Reading a Thioredoxin Binder One Replacement at a Time

The target is thioredoxin, and the binder is a small helical protein of 74 residues.

Target sequence: MSTHEITLENFGATVEQDGIVLLDFWAGWCGPCRQFAPVFDKAAQAHPDITFGKIDTEAQQQLAGSLGIRSIPTLMAFRDGVLVFNQPGALPAAQFEQLIDAVEGLDMDEVRAEIAKSESDQASS
Starting binder sequence: DLFREFFRAFSREEFRRVAFEGREMLRRFRERGDQEQILLLIRYMSRFFEMLRNGASDEELRRYADAMRRRFAQ

Here is the predicted structure of the unmutated complex.
């Protein structure tokens, strides 16, 4: 199975890792969650370099509660340990692939360099 | 730009500072095994993202970032 079960115990290690982590907060009673699951699973097969994690909010009530999850499905995306996307709701397959492409396209080194340049420019003026 | 709305957060200087500071805090708490601080930190970061998405001013973001830094200073 190309998706990972995320628990209270492994959440921290999962989101800290380098690369991209996508999280799907779901529950079995949630119709839209069940409709999104095949979209998430198919993307996991197409993107083996990305970590796809599922959080069953019924099994992980303490984790979901501690994170303040108030509606499902909810998607989170991390890039190199940085939270870059957090939004309630499922996405159609085409939009989910667009999200993945956008997260892959972030230049984290360029963002860091731009911050350093901005600080230098302010100091000079 | 034509990047998606969620990447607008990276156009805000204060968000970028907080995001990379948050990554460093996350690493430290992970090394300590401090699970409660990890979860609380991610919850604070999620709130910061929500404030950006909802158009919070630079001053509001700076105040929140300062409070976050004090909360997680250890």
């Amino acid at each position: 199975m190309s998706t990972h079960e995320i628990t209270l115990e492994n959440f921290g290690a999962t989101v800290e890792q380098d690369g991209i982590v996508l999280l799907d907060f779901w529950a079995g009673w949630c119709g839209p969650c069940r409709q999104f699951a095949p979209v998430f699973d198919k993307a996991a097969q197409a993107h083996p370099d990305i970590t796809f994690g599922k959080i069953d909010t019924e099994a992980q009530q303490q984790l979901a509660g501690s994170l303040g999850i108030r509606s499902i499905p909810t998607l989170m995306a991390f890039r190199d340990g940085v939270l870059v996307f957090n939004q309630p709701g499922a996405l159609p397959a085409a939009q989910f692939e667009q999200l993945i492409d956008a997260v892959e396209g972030l230049d984290m080194d360029e963002v860091r360099a731009e911050i350093a340049k901005s600080e230098s420019d302010q100091a000079s003026s | 730009d034509l990047f998606r709305e969620f990447f607008r957060a990276f156009s805000r200087e204060e968000f970028r500072r907080v995001a990379f500071e948050g990554r460093e805090m996350l690493r430290r708490f992970r090394e300590r095994g401090d699970q409660e601080q990890i979860l609380l930190l991610i919850r604070y970061m999620s709130r910061f993202f929500e404030m950006l998405r909802n158009g919070a001013s630079d001053e509001e973001l700076r105040r929140y970032a300062d409070a976050m830094r004090r909360r997680f200073a250890q």

The structures and binding effects reported here are all computed; however plausible, they are predictions, not measurements.

1. Does F49A weaken binding? Yes, by a large margin in the prediction, so the parent stays as it is. F49 sits on the binder's helix 3 and packs against target V84 and F85, a greasy stretch of strand. With A49 the binder is no longer placed confidently, so no contacts can be read for it. A likely reason is size: alanine's single methyl group offers far less hydrophobic surface than the ring it replaces.

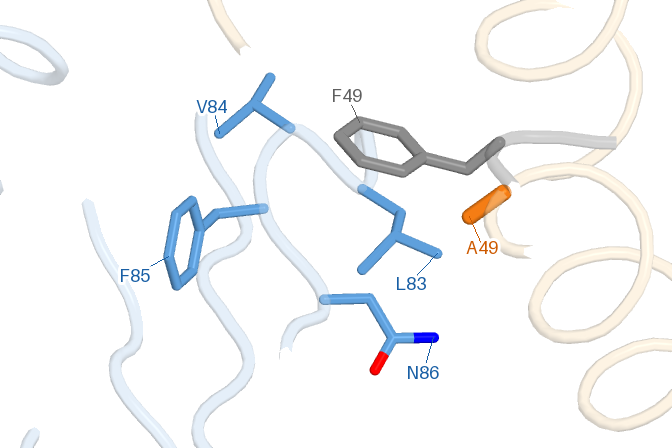
F49A in close-up, with the old side chain gray, the new one orange and target residues L83, V84, F85 and N86 blue. Dashes in these pictures mark polar contacts in a single prediction; a bond that most other predictions lack is treated as absent in the text.

2. How would you classify the effect of F20Y on interface affinity: enhancing, neutral or detrimental? Neutral, by prediction, and the parent is kept. F20 is on the binder's helix 2, where it packs on target V82, M108, V111, R112 and I115. Y20 keeps V111, R112 and I115 but loses V82 and M108. Tyrosine is still a large aromatic residue, which may be why the site tolerates it; its added hydroxyl brings no new contact that would argue for the change.

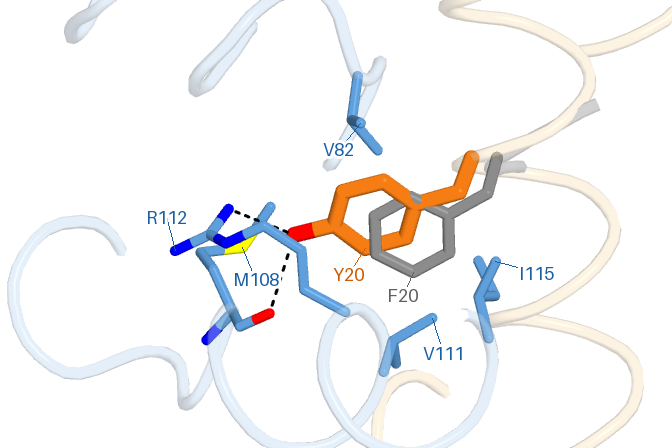
F20Y in close-up, with target residues V82, M108, V111, R112 and I115.

3. Thinking about Q35F for the binder: worth it? Probably not; binding is predicted to fall steeply, and the parent is unchanged. Q35, at the start of the binder's helix 3, packs on target L8 and its side chain hydrogen-bonds to the backbone of that same residue. The model finds no dependable placement for the F35 version. Phenylalanine cannot make a side-chain hydrogen bond of that kind, and losing it probably contributes, although greasy L8 is close by.

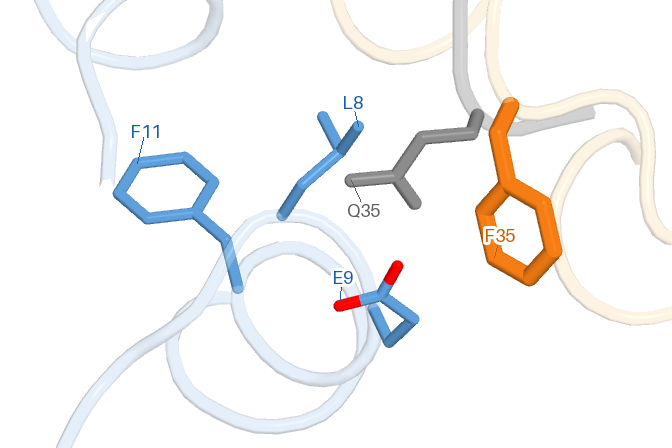
Q35F in close-up, with target residues L8, E9 and F11.

4. Does I38V weaken binding? No, predicted binding looks unaffected, and the parent carries on without the replacement. I38 lies on the binder's helix 3 and packs on target G12; the slightly smaller V38 only grazes it. Elsewhere, binder M45 and F49 gain packing on target L83, while F20 loses V82 and V111. These small gains and losses may roughly cancel, and valine remains hydrophobic like the isoleucine before it.

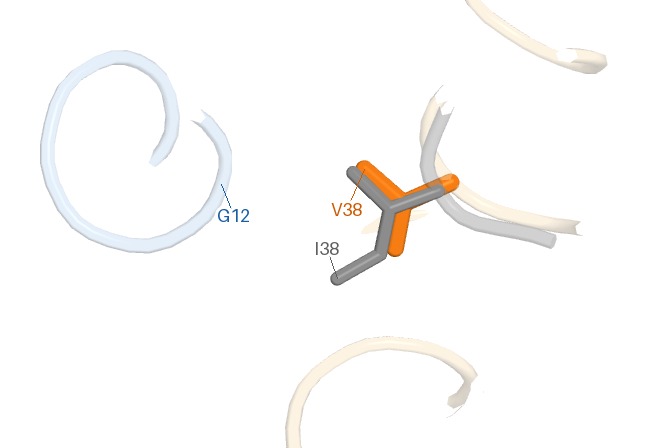
I38V in close-up, with target residue G12.

5. Classify the effect of Q35L: enhancing, neutral or detrimental? Detrimental, according to the prediction, though the drop is less severe than with Q35F. The parent remains in place. This trial returns to the residue that hydrogen-bonds to the backbone of target L8. Leucine is closer to glutamine in size but has no polar group, and again the complex is not placed with confidence. Both results fit the idea that this position needs polarity as well as bulk.

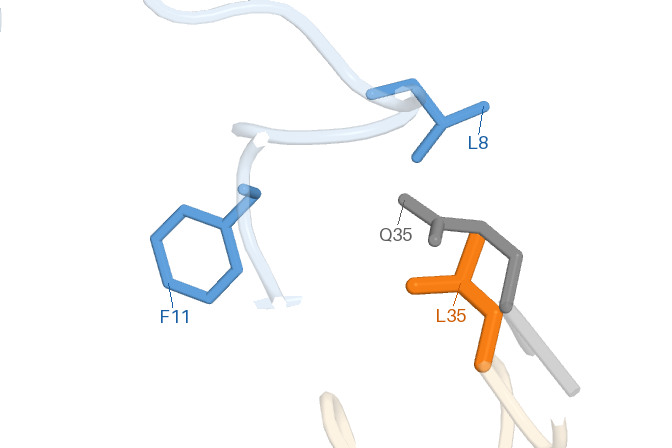
Q35L in close-up, with target residues L8 and F11.

6. Thinking about L39A for the binder: worth it? Probably not; a large loss of binding is predicted, and the parent keeps its leucine. L39, on helix 3, reaches into a target patch formed by L8, F11, L63 and S66. The A39 version gives no pose firm enough to read contacts from. The plainest inference is that alanine is too small to replace leucine's hydrophobic packing across several target residues at once.

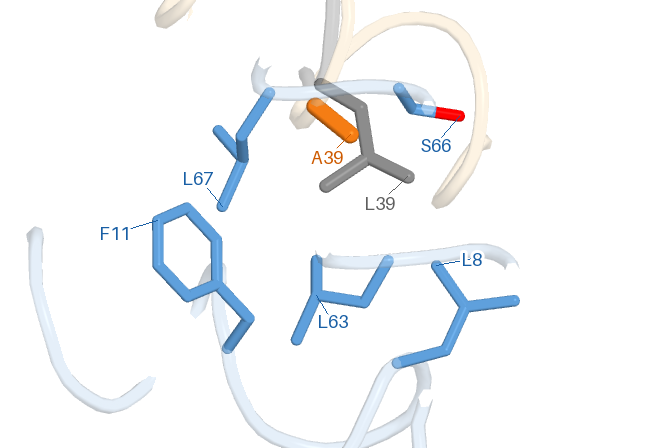
L39A in close-up, with target residues L8, F11, L63, S66 and L67.

7. Does M45Q weaken binding? No, it is predicted to strengthen it, and Q45 becomes part of the parent from here on. M45, on the binder's helix 3, only skims target L83, whereas Q45 packs on it. Binder F49 also gains packing on L83 and L2 gains Q95, while F20 gives up V82. Glutamine is polar and L83 is not, so simple hydrophobic matching does not explain the gain; the closer contacts around L83 may be part of it.

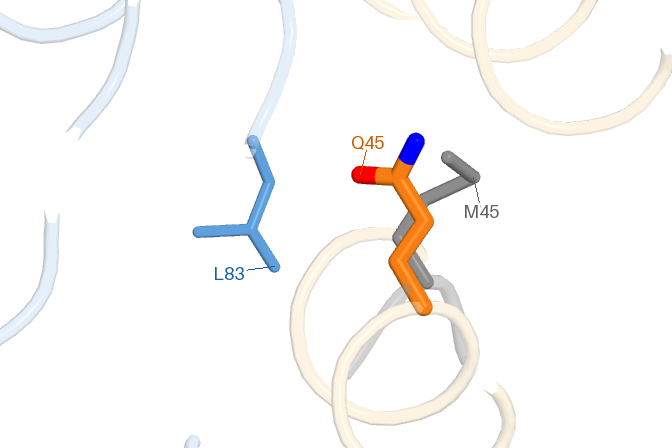
M45Q in close-up, with target residue L83.

8. How would you classify Q35K, now tried beside Q45: enhancing, neutral or detrimental? Detrimental; weaker binding is predicted, and Q35 stays in the parent. In this parent Q35 is seen packing on target L8, without the hydrogen bond read earlier. K35 merely brushes L8 and E9. Lysine is polar, and its positive charge might seem suited to acidic E9, yet no salt bridge appears. Polarity alone therefore seems insufficient here, and the weaker packing may be what costs binding.

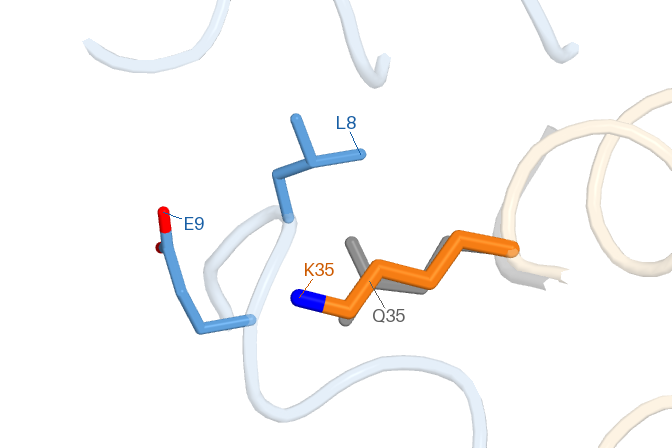
Q35K in close-up, with target residues L8 and E9.

9. Thinking about F10G for the binder: worth it? Probably not; binding is predicted to fall, and the parent holds. F10 is on the binder's helix 1 and packs on target V84 and L106. Glycine has no side chain to fill that space, and G10 keeps no steady contact with the target. Other contacts go too: L2 with Q95, F6 with F85 and R23 with G81. Glycine also tends to loosen helices, so lost packing and added flexibility could both contribute.

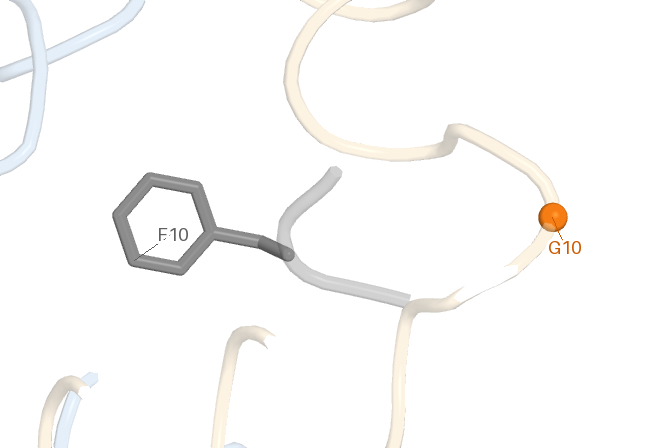
F10G in close-up, with the old binder laid onto the new pose; no target residue is close enough to be drawn.

10. Does F7D weaken binding? No, the prediction shows no clear change, and the parent retains F7. This is a surprising result. F7, on helix 1, packs on target A102 and L106, and the small, negatively charged D7 holds neither. The one gain listed is binder F6 packing on L99. That may offset part of the loss, but the contacts do not really explain why binding holds up.

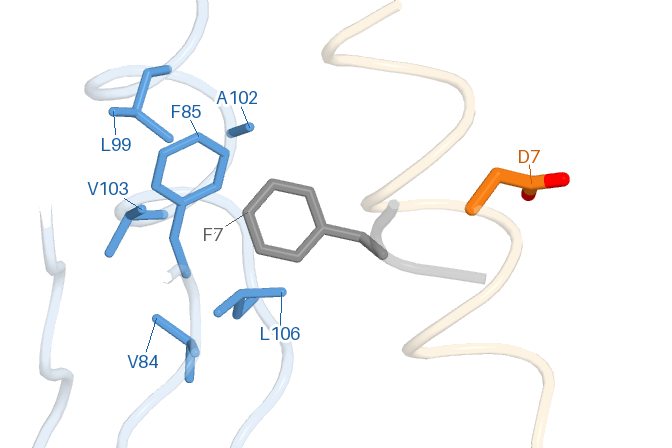
F7D in close-up, with target residues V84, F85, L99, A102, V103 and L106.

11. Classify the effect of F49I on interface affinity: enhancing, neutral or detrimental? Enhancing, by prediction, so I49 joins Q45 in the parent. On helix 3, F49 packs on target L83 and V84; I49 keeps both and adds F85. Binder R16 gains a salt bridge with E110 and F15 gains V82, while R43 and R53 lose hydrogen bonds to the backbones of G65 and N86. Set beside F49A, this suggests that the site needs hydrophobic bulk but not an aromatic ring.

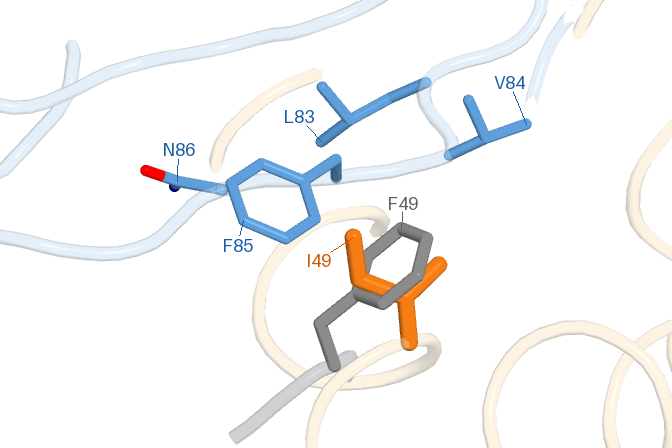
F49I in close-up, with target residues L83, V84, F85 and N86.

12. Thinking about D58P for the binder: worth it? Not for binding; no change is expected, and D58 remains in the parent. The residue sits on the binder's helix 4, away from the interface, and neither D58 nor P58 makes a steady contact with the target. That distance is the likely reason for the flat result. Proline can disturb a helix, depending on where it falls, but no such cost shows in the predicted binding.

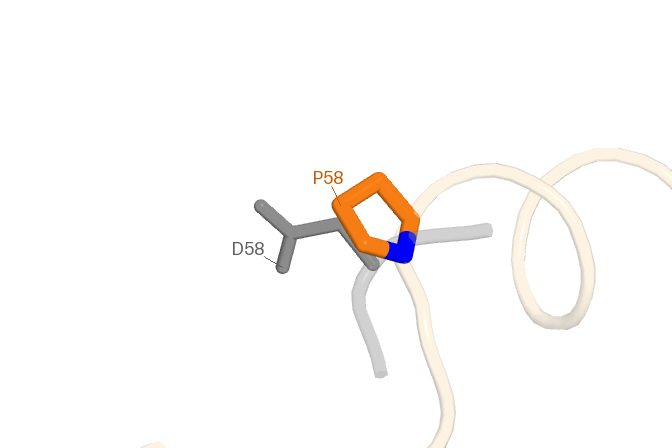
D58P in close-up; no target residue is close enough to be drawn.

13. Does I42V weaken binding? No, binding is predicted to stay about level, and the parent keeps I42. This helix 3 residue packs on target F11, L67 and F78, and V42 packs on the same three. Valine is only slightly smaller than isoleucine and just as hydrophobic in character, so the patch is probably served about equally well by either. The trial says nothing about a much smaller or a polar residue here.

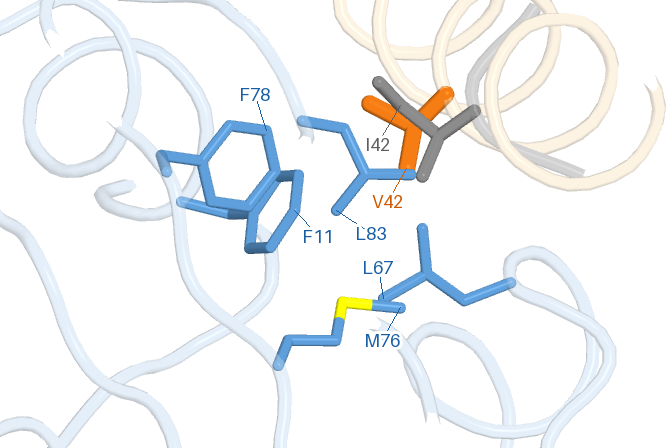
I42V in close-up, with target residues F11, L67, M76, F78 and L83.

14. How would you classify R27L: enhancing, neutral or detrimental? Neutral, as predicted, and the parent goes forward with R27. On the binder's helix 2, R27 hydrogen-bonds to target Q122. L27 gives that up and packs on E16 instead. Near the binder's start, F3 gains Q95 while L2 loses it. One polar contact is exchanged for one packing contact, which may be why the balance hardly moves.

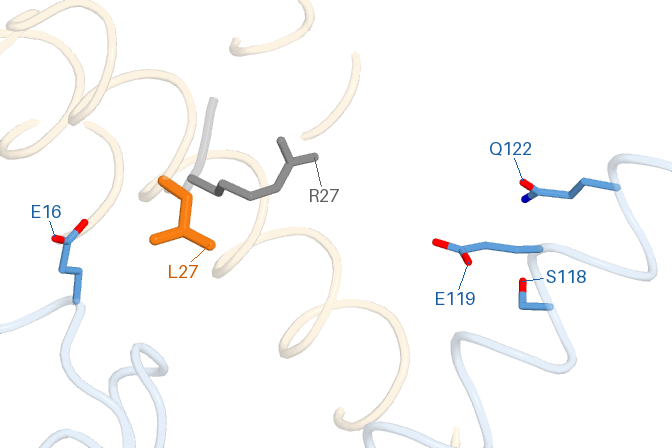
R27L in close-up, with target residues E16, S118, E119 and Q122.

15. Thinking about R23E for the binder: worth it? Probably not; the predicted loss is large, and the parent keeps its arginine. R23, on helix 2, forms a salt bridge with target E16 and packs on E16, G81 and I115. E23 reverses the charge. It finds a new partner in R112, but it now faces an acidic neighborhood that includes E16 and D18. Losing attraction there and gaining repulsion probably outweighs the new salt bridge.

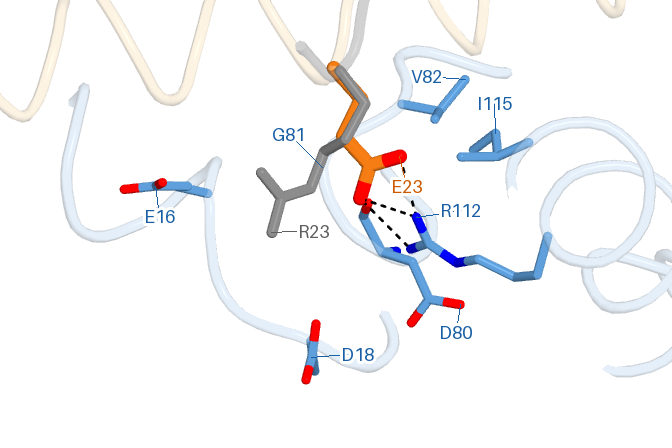
R23E in close-up, with target residues E16, D18, D80, G81, V82, R112 and I115.

16. Does L2I weaken binding? No, it is predicted to make no real difference, and L2 stays in the parent. L2 lies in the loop before helix 1 and packs on target Q95. I2 only touches the edge of Q98, but its neighbor F3 takes up packing on Q95. The two side chains are the same size and equally greasy, and the contact with Q95 passes from one binder residue to the next, which fits a flat result.

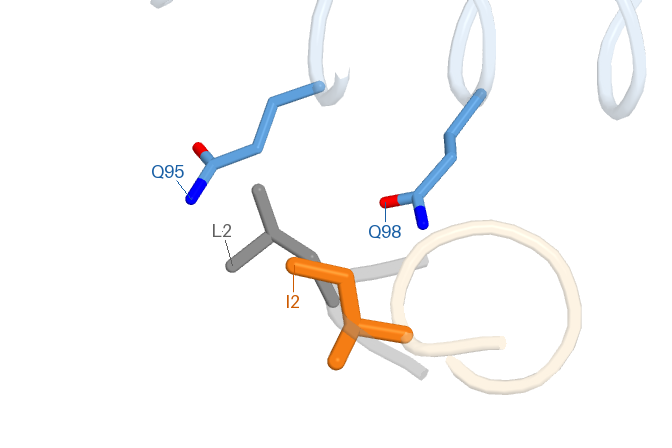
L2I in close-up, with target residues Q95 and Q98.

17. Classify the effect of D1N on interface affinity: enhancing, neutral or detrimental? Enhancing; a gain in binding is predicted, and N1 enters the parent. D1, the first residue of the binder, scarcely meets target Q98, while N1 packs on it. F3 also gains Q95, but it did so in the L2I and R27L trials without a benefit, so that contact alone is a weak explanation. Removing a negative charge beside a neutral, polar glutamine may help.

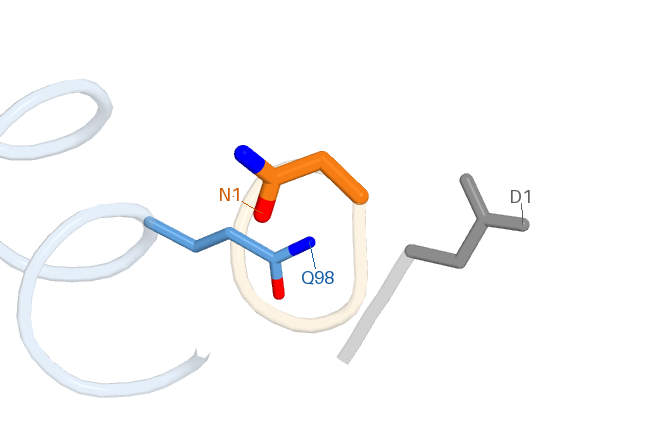
D1N in close-up, with target residue Q98.

The overall best design is this last parent, which carries M45Q, F49I and D1N. Its binding is predicted to be far better than that of the starting design.

Final binder sequence: NLFREFFRAFSREEFRRVAFEGREMLRRFRERGDQEQILLLIRYQSRFIEMLRNGASDEELRRYADAMRRRFAQ

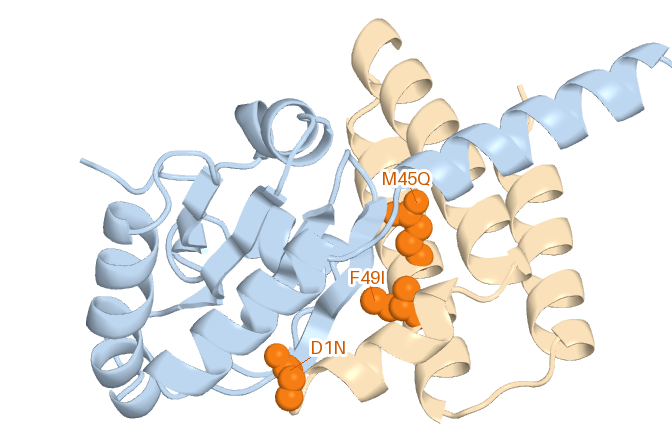
The whole final complex, with the target pale blue, the binder pale orange and the side chains that differ from the start shown as orange spheres.

What does thioredoxin want from a binder at this site? The predictions favor a hydrophobic core with a few well-placed polar contacts. On helix 3, position 39 needs a leucine-sized greasy residue for the patch around target F11, L63 and L67, and alanine there is to be avoided. Position 42 serves the same patch with either isoleucine or valine. Position 49 wants hydrophobic bulk against L83, V84 and F85: isoleucine is favored over phenylalanine, and alanine fares badly. On helix 1, position 10 should keep a large side chain against V84 and L106 rather than glycine.

Polar positions need more precise matching. Position 35 favors glutamine, which can reach the backbone near L8; phenylalanine, leucine and lysine all do worse. Position 23 favors a positive charge near E16 and D18, and a negative one is best avoided. Glutamine at 45 and asparagine at 1 are predicted to help beside L83 and Q98, though the reasons are less certain.

Other positions are more forgiving of the replacements tried: 2, 7, 20, 27, 38 and 58. The tolerance of aspartate at 7 remains unexplained, so it is a poor basis for a general rule. A contact gained or lost is a clue, and its worth depends on what the rest of the interface does in response.